The target is a TfoX N-terminal domain-containing protein from Balneolaceae.

Target sequence: MSYNSKLEDRIDHFFIDNELLEKKKQMGGVGWLINGNMCFGIFEDLLVVRFEESIARSLVSKKGVSLFEQEQDDLNGFISLEPIIYNNNKAFRKFLTHSFDYTSTLPAKEHDDTRNLDLDL

Starting binder sequence: MSEKLEMFMAYMNADYMFEFALRERGKGAAARFIEQEREALRRSPSPTAPARLSFLDALERRLRRA

In silico complex, binder last:
Amino acid sequence: MSYNSKLEDRIDHFFIDNELLEKKKQMGGVGWLINGNMCFGIFEDLLVVRFEESIARSLVSKKGVSLFEQEQDDLNGFISLEPIIYNNNKAFRKFLTHSFDYTSTLPAKEHDDTRNLDLDL
Amino acid sequence: MSEKLEMFMAYMNADYMFEFALRERGKGAAARFIEQEREALRRSPSPTAPARLSFLDALERRLRRA
């Protein structure tokens, strides 16, 4: 595994007994999904978190915060956080809570299948 | 942003969509998902495209075992 397992423990503790998050490990990282929509994840020492796109863009002026850009719609609104950001417990809690709240508003990917919609949501 | 981070994010999304297609729609739909992703990579090539195509090949091997 090539990701920060101590950070994983912090996230698991923060969301203990949460029933909406599904944790999944893939290719040396770990991600948490809500109804099929990725919310946050850890790769190496980076914490990636999902926000509404305009909010994500407003946050990247801060040192230790970078925009993650992908052409696929499923990966819009992510920012990557360096340890200097998430080692601050207030920032850690704020980013995770706001990301969870936002991602919880997204349509479930499972819902779109009954209408022959693209599986990429 | 590192190439490895991009690959982690893409793999996470593709794996979920593949498993969803296979379980909810069957082998034909999972195969179609794989081919749709290959076609998308051909239309929008990137430095990560070879690795992403290799991951899709791995999903196709999983499909044959399903």
């Amino acid at each position: 595994m090539s990701y920060n397992s101590k950070l994983e423990d912090r996230i698991d503790h923060f969301f203990i007994d949460n029933e909406l998050l599904e944790k999944k490990k893939q290719m040396g990282g770990v991600g948490w999904l809500i109804n099929g929509n990725m919310c946050f994840g850890i790769f190496e020492d980076l914490l990636v978190v999902r926000f509404e796109e305009s909010i994500a863009r407003s946050l990247v002026s801060k040192k230790g915060v970078s925009l993650f850009e992908q052409e696929q719609d499923d990966l819009n609104g992510f920012i990557s956080l360096e340890p200097i950001i998430y080692n601050n417990n207030k920032a850690f809690r704020k980013f995770l809570t706001h990301s969870f709240d936002y991602t919880s508003t997204l349509p479930a990917k499972e819902h779109d299948d009954t209408r022959n919609l693209d599986l990429d949501l | 942003m590192s190439e490895k981070l991009e690959m982690f994010m893409a793999y996470m999304n593709a794996d979920y969509m593949f498993e969803f297609a296979l379980r909810e729609r069957g082998k034909g739909a999972a195969a179609r998902f794989i081919e749709q992703e290959r076609e998308a990579l051909r239309r929008s090539p990137s430095p990560t495209a070879p690795a992403r195509l290799s991951f899709l090949d791995a999903l196709e091997r999983r499909l044959r075992r399903a």

All structures and binding effects described here are inferred by computation, not observed in experiments.

The first design puts glutamate in place of binder Leu5, a residue of the first helix that rests against target Phe43, Val48 and Phe68. Compared with the starting binder, which serves as the baseline, the modelled interaction gets much weaker. No reliable pose emerges, probably because burying a charge among these nonpolar side chains is costly.

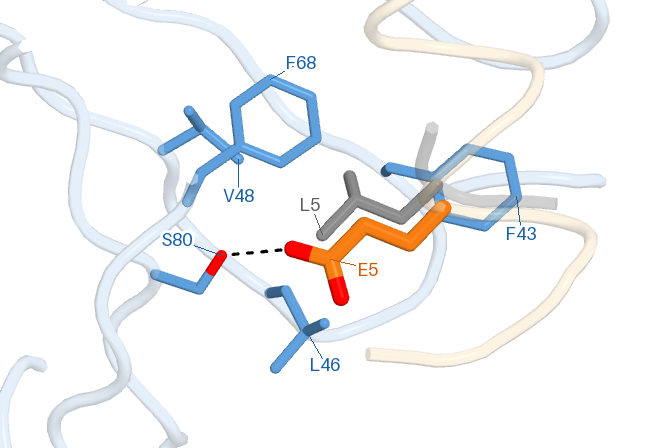
Glutamate (orange) in place of binder Leu5 (gray), with target Phe43, Val48 and Phe68 in blue. The close-ups each come from a single predicted structure, whose polar contacts are dashed; the text goes by what most predictions agree on, which may be fewer bonds.

The next design has leucine in place of binder Met12, which touches target Lys24, Gln26, Gly31 and Met38. The modelled interaction gets stronger, and this becomes the baseline. Leucine keeps all these neighbours but Gly31, while binder Met7 reaches target Met27 and binder Tyr16 reaches target Lys24. A shorter, less flexible side chain may let the helix settle more closely.

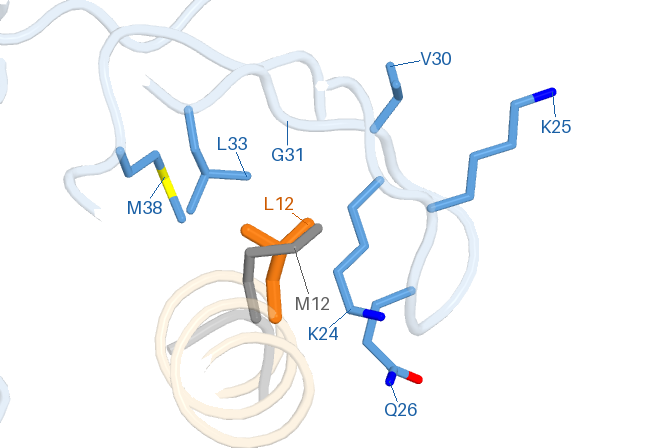
Leucine in place of binder Met12, with target Lys24, Gln26, Gly31 and Met38.

Tryptophan then goes in place of binder Leu5, amid target Phe43, Val48 and Phe68. The result is a much weaker modelled interaction, with no trustworthy placement of the binder. Hydrophobicity alone seems insufficient here, and the indole ring is probably too large.

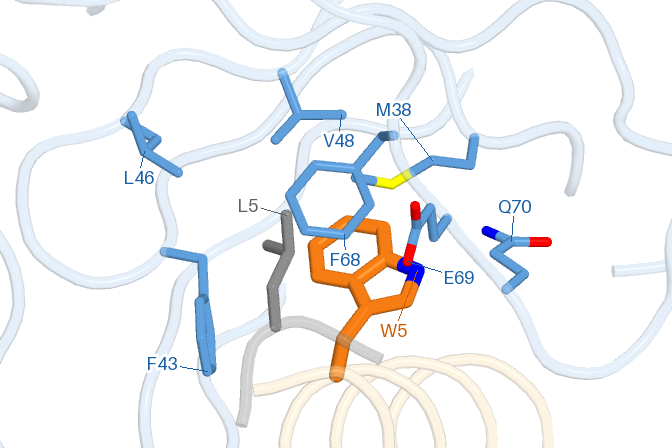
Tryptophan in place of binder Leu5, with target Phe43, Val48 and Phe68.

Another design combines serine in place of binder Leu12, glutamate in place of Met17 and asparagine in place of Arg25. On the target, the leucine contacts Lys24, Gln26 and Met38, the methionine meets Lys109, and the arginine grazes Glu110. The modelled interaction weakens sharply, and no dependable pose is found. Lost nonpolar packing at position 12 is a plausible cause, but the swaps cannot be judged separately.

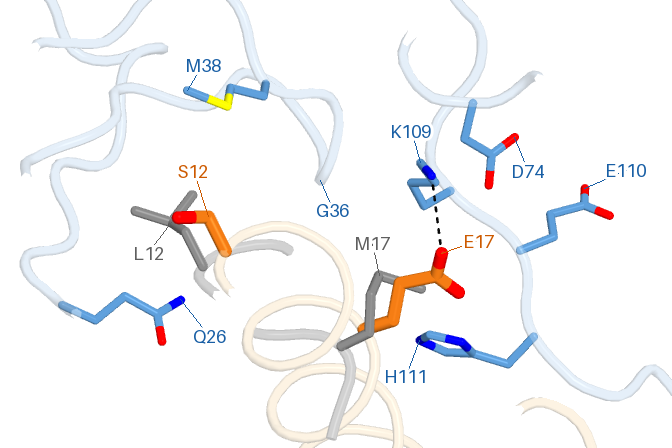
Glutamate in place of binder Met17 and serine in place of Leu12, with target Gln26, Met38 and Lys109.

Binder Met9 lies against target Met38, Val48, Phe68 and Phe78. With phenylalanine in its place, the modelled interaction gets weaker. The ring retains those partners and adds target Gln70, so the local contacts do not explain the decline. Flexible methionine may simply fit this surface better.

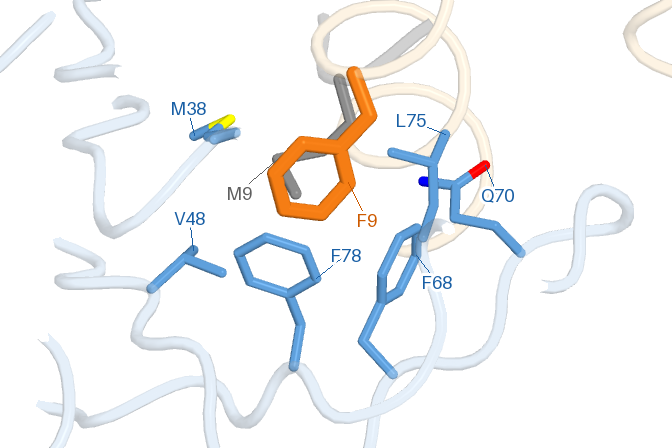
Phenylalanine in place of binder Met9, with target Met38, Val48, Phe68 and Phe78.

In the third helix, lysine goes in place of binder Arg52, which forms a salt bridge with target Asp73. The modelled interaction is essentially unchanged, and the baseline keeps arginine. Lysine loses the bridge and only brushes target Gln70, but binder Glu37 also no longer sits near the like charge of target Asp73. These effects may cancel, or the bridge may matter little.

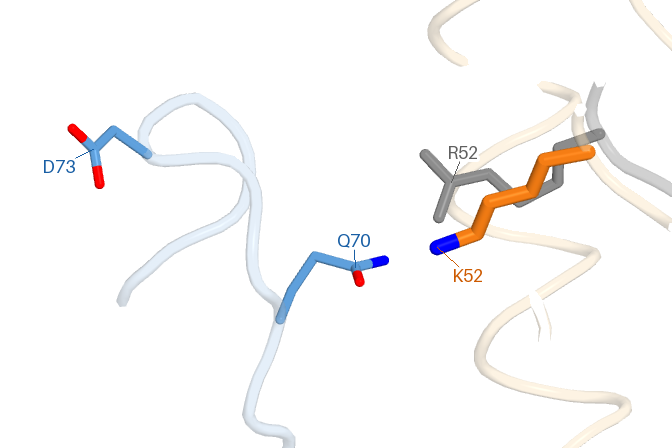
Lysine in place of binder Arg52, with target Gln70 and Asp73.

The same helix next receives glutamine in place of binder Phe55, which lightly touches target Gln26. The modelled interaction weakens. Glutamine makes only glancing contact with target Met27. Such marginal contacts explain little, though the aromatic ring might help hold the binder's own helices together.

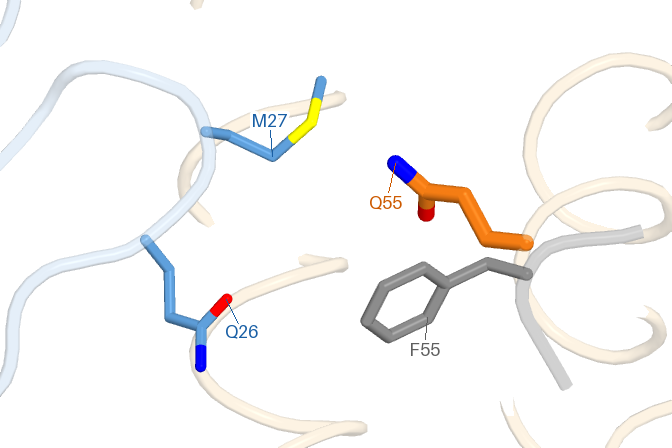
Glutamine in place of binder Phe55, with target Gln26 and Met27.

Phenylalanine in place of binder Leu12 changes the side chain facing target Lys24, Gln26 and Met38. This gives a weaker modelled interaction. The ring gains target Gly31 and Leu33 but leaves Gln26, while binder Met7, Phe8 and Tyr11 lose target Met27, Val30 and Gln26, respectively. Its bulk seems to disturb the neighbouring packing.

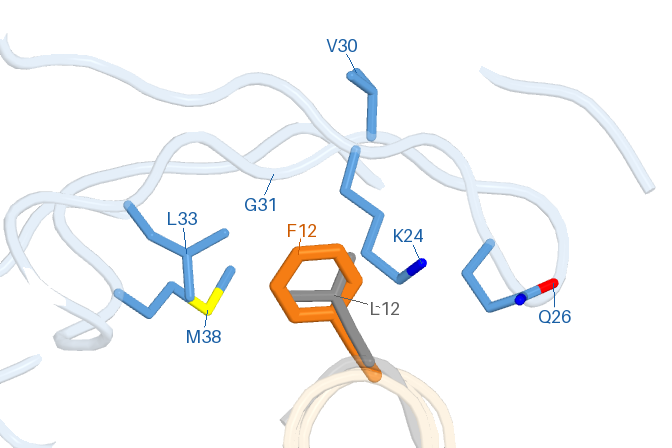
Phenylalanine in place of binder Leu12, with target Lys24, Gly31, Leu33 and Met38.

At the N-terminus, glutamine goes in place of binder Met1, which has no consistent target contact in the baseline. The modelled interaction strengthens, and the swap is carried forward alongside Leu12. Gln1 lies against target Phe68 and hydrogen-bonds to the backbone of Glu69, which may secure this end of the helix. Binder Glu6 and Phe8 also pick up target Phe68 and Ile42, respectively.

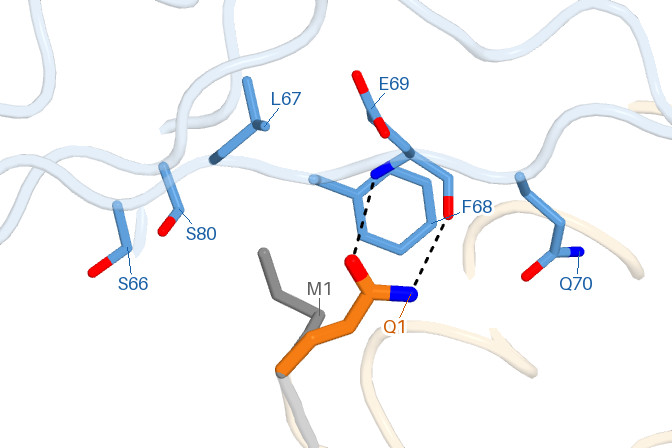
Glutamine in place of binder Met1, with target Phe68 and Glu69.

The following design has methionine in place of binder Leu5, the neighbour of target Phe43, Val48 and Phe68. The modelled interaction gets much weaker. Methionine keeps these contacts and adds target Leu46, yet binder Gln1 loses its hydrogen bond, and binder Phe8 and Met9 part from target Ile42 and Val48. Taken with glutamate and tryptophan, this suggests that the site suits leucine's compact, branched shape as well as its hydrophobicity.

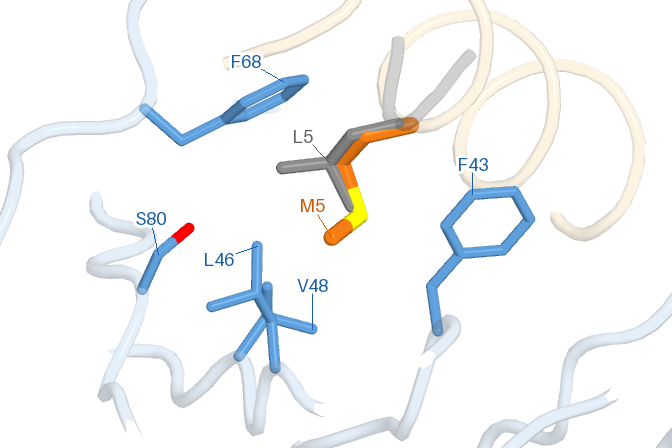
Methionine in place of binder Leu5, with target Phe43, Leu46, Val48 and Phe68.

Binder Glu37, in the second helix, sits near the similarly charged target Asp73. Tyrosine in its place makes the modelled interaction weaker. The ring reaches target Leu121, but binder Glu6, Met7 and Phe55 lose target Phe68, Met27 and Gln26, respectively. Those losses may outweigh any relief of charge repulsion.

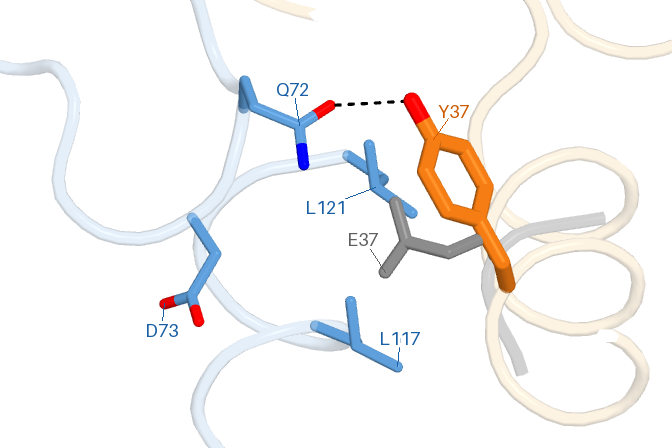
Tyrosine in place of binder Glu37, with target Asp73, Leu117 and Leu121.

A further design joins alanine in place of binder Tyr11, leucine in place of Met17 and tyrosine in place of Glu37. In the baseline, the first of these residues touches target Gln26 and Met27, the second touches target Lys109, and the third lies near target Asp73. The modelled interaction gets stronger, and all three swaps enter the baseline.

Ala11 keeps the old tyrosine's partners, Leu17 spans target Lys109, Glu110 and His111, and Tyr37 meets target Leu117 and Leu119. Binder Met9 also reaches target Leu121, and binder Asn13 hydrogen-bonds to the backbone of target Asp120. Broader engagement of the target's C-terminal tail is a likely explanation. No single swap can take the credit, and since Tyr37 alone is unfavourable, the others either outweigh it or change its effect.

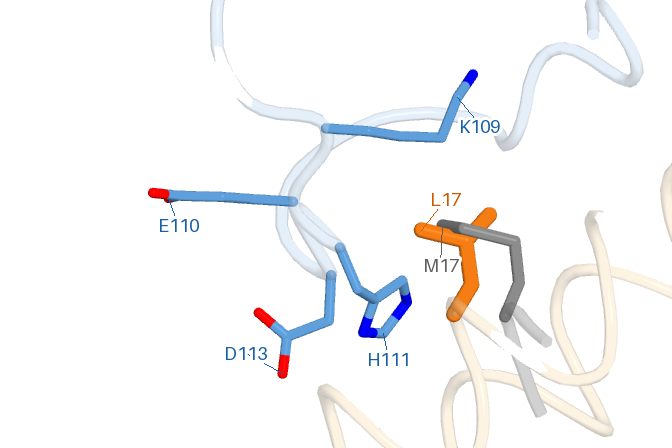
Leucine in place of binder Met17, with target Lys109, Glu110 and His111.

Next come valine in place of binder Ala21, tryptophan in place of Arg25 and arginine in place of Phe33. The original residues all engage target His111: the alanine touches it, the arginine hydrogen-bonds to its backbone, and the phenylalanine lies against both it and target Leu117. The modelled interaction becomes far weaker, and the binder cannot be placed reliably. Disrupted packing around His111 or within the binder could be responsible, but the individual effects are unresolved.

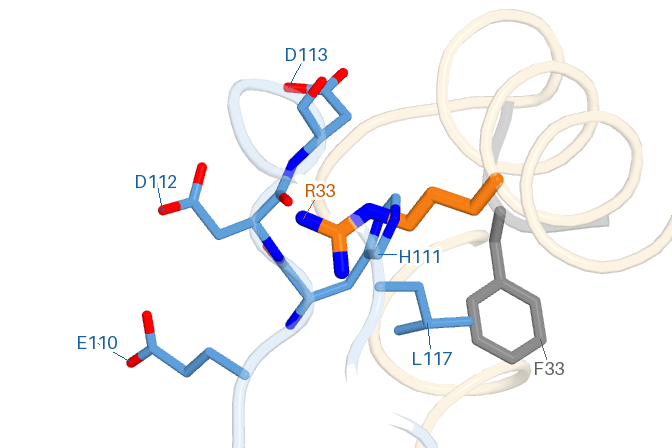
Arginine in place of binder Phe33, overlaid on the baseline pose, with target His111, Asp113 and Leu117.

Another combination puts arginine in place of binder Tyr16, leucine in place of Phe20 and isoleucine in place of Ala21. On the target, the tyrosine contacts Leu33, Gly36 and Lys109, the phenylalanine Glu110, and the alanine His111. A much weaker modelled interaction follows. The binder shifts, with Arg16 keeping only target Leu33 and Gly36, and neither Leu20 nor Ile21 finding a lasting partner. Contacts with target Asp120 and Leu121 also disappear, suggesting that the swaps together loosen the hold on the tail.

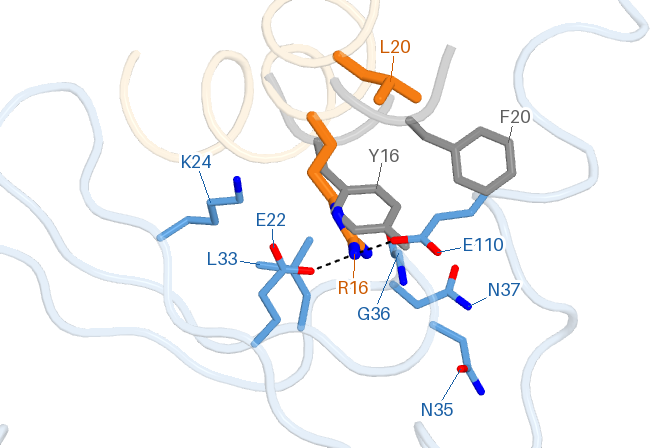
Arginine in place of binder Tyr16 and leucine in place of Phe20, with target Leu33, Gly36 and Glu110.

Binder Pro45 lies in a loop and makes no persistent contact with the target. With valine in its place, the modelled interaction gets weaker. Valine finds no regular partner either, but binder Met9, Leu12 and Asn13 lose their links to target Leu121, Leu33 and Asp120. The effect is presumably indirect, perhaps because proline's rigidity helps position the helices.

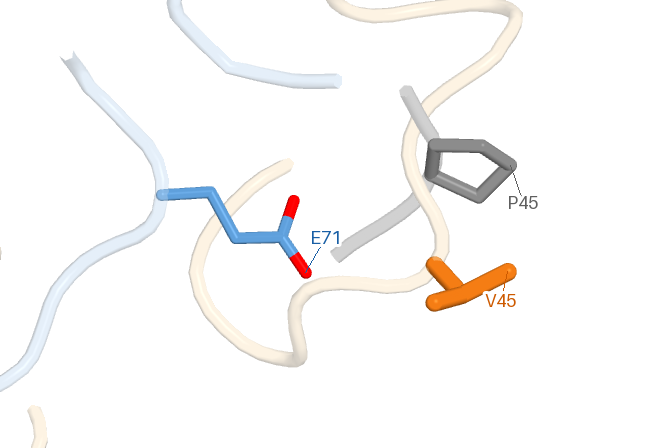
Valine in place of binder Pro45, with target Glu71.

Tyrosine then goes in place of binder Gln1, which touches target Phe68 and Glu69 and hydrogen-bonds to the latter's backbone. The modelled interaction weakens. Tyrosine preserves that bond and the Phe68 contact, but packing against Glu69 is lost, as are the links from binder Met9, Leu12 and Asn13 to target Leu121, Leu33 and Asp120. The hydrogen bond alone therefore seems insufficient, and glutamine's slimmer shape may also matter.

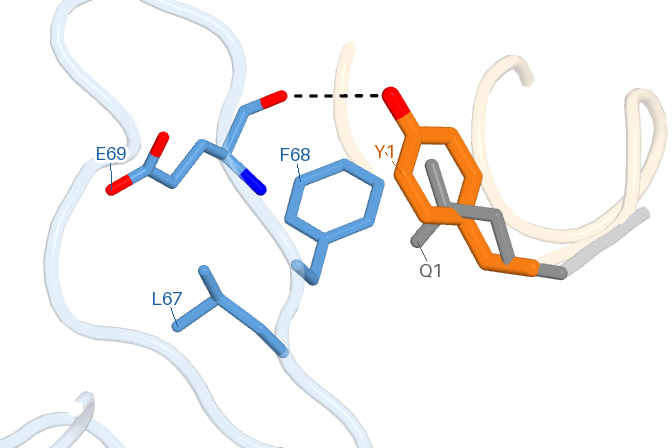
Tyrosine in place of binder Gln1, with target Leu67, Phe68 and Glu69.

The best design overall carries glutamine in place of Met1, alanine in place of Tyr11, leucine in place of both Met12 and Met17, and tyrosine in place of Glu37. Its modelled interaction is much stronger than that of the starting binder, and its interface is predicted with confidence.

Final binder sequence: QSEKLEMFMAALNADYLFEFALRERGKGAAARFIEQYREALRRSPSPTAPARLSFLDALERRLRRA

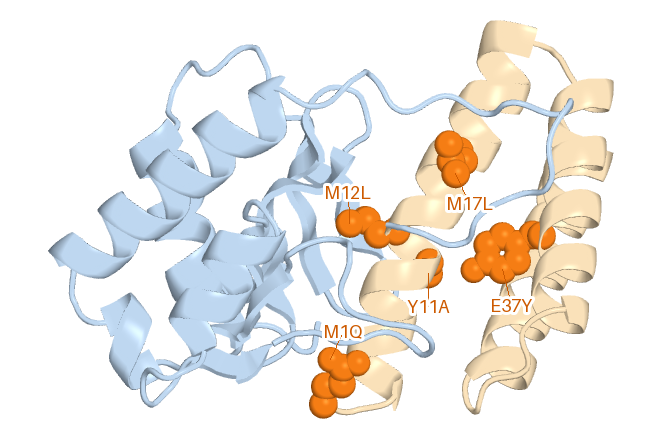
The whole final complex, with the target in pale blue, the binder in pale orange and the side chains that differ from the start as orange spheres.

The predictions favour a binder whose first helix lays closely fitted nonpolar side chains across target Met38, Phe43, Val48, Phe68 and Phe78. Binder position 5 is especially demanding, with leucine far ahead of charged, bulkier or unbranched alternatives. Methionine is preferred to phenylalanine at position 9, and leucine to either at position 12. Binder Phe8 shares this surface and binder Asp15 forms a salt bridge with target Lys24, though neither is varied. At position 1, the preference is for a slim polar residue that reaches the backbone of target Glu69.

The predictions also favour holding the target's tail, from Lys109 to Leu121. Here the binder offers aromatic residues at 16, 20, 33 and 37, leucine at 17, a small alanine at 21, and hydrogen bonds from Asn13, Arg25 and Gln36. Support for these, as for binder Ala11, comes from contacts or combined swaps, so their individual value is uncertain. The changes to avoid are charge or extra bulk in the nonpolar patch, wholesale replacement of the residues facing the tail, and casual removal of binder Pro45 or Phe55, which appear to matter despite little direct contact.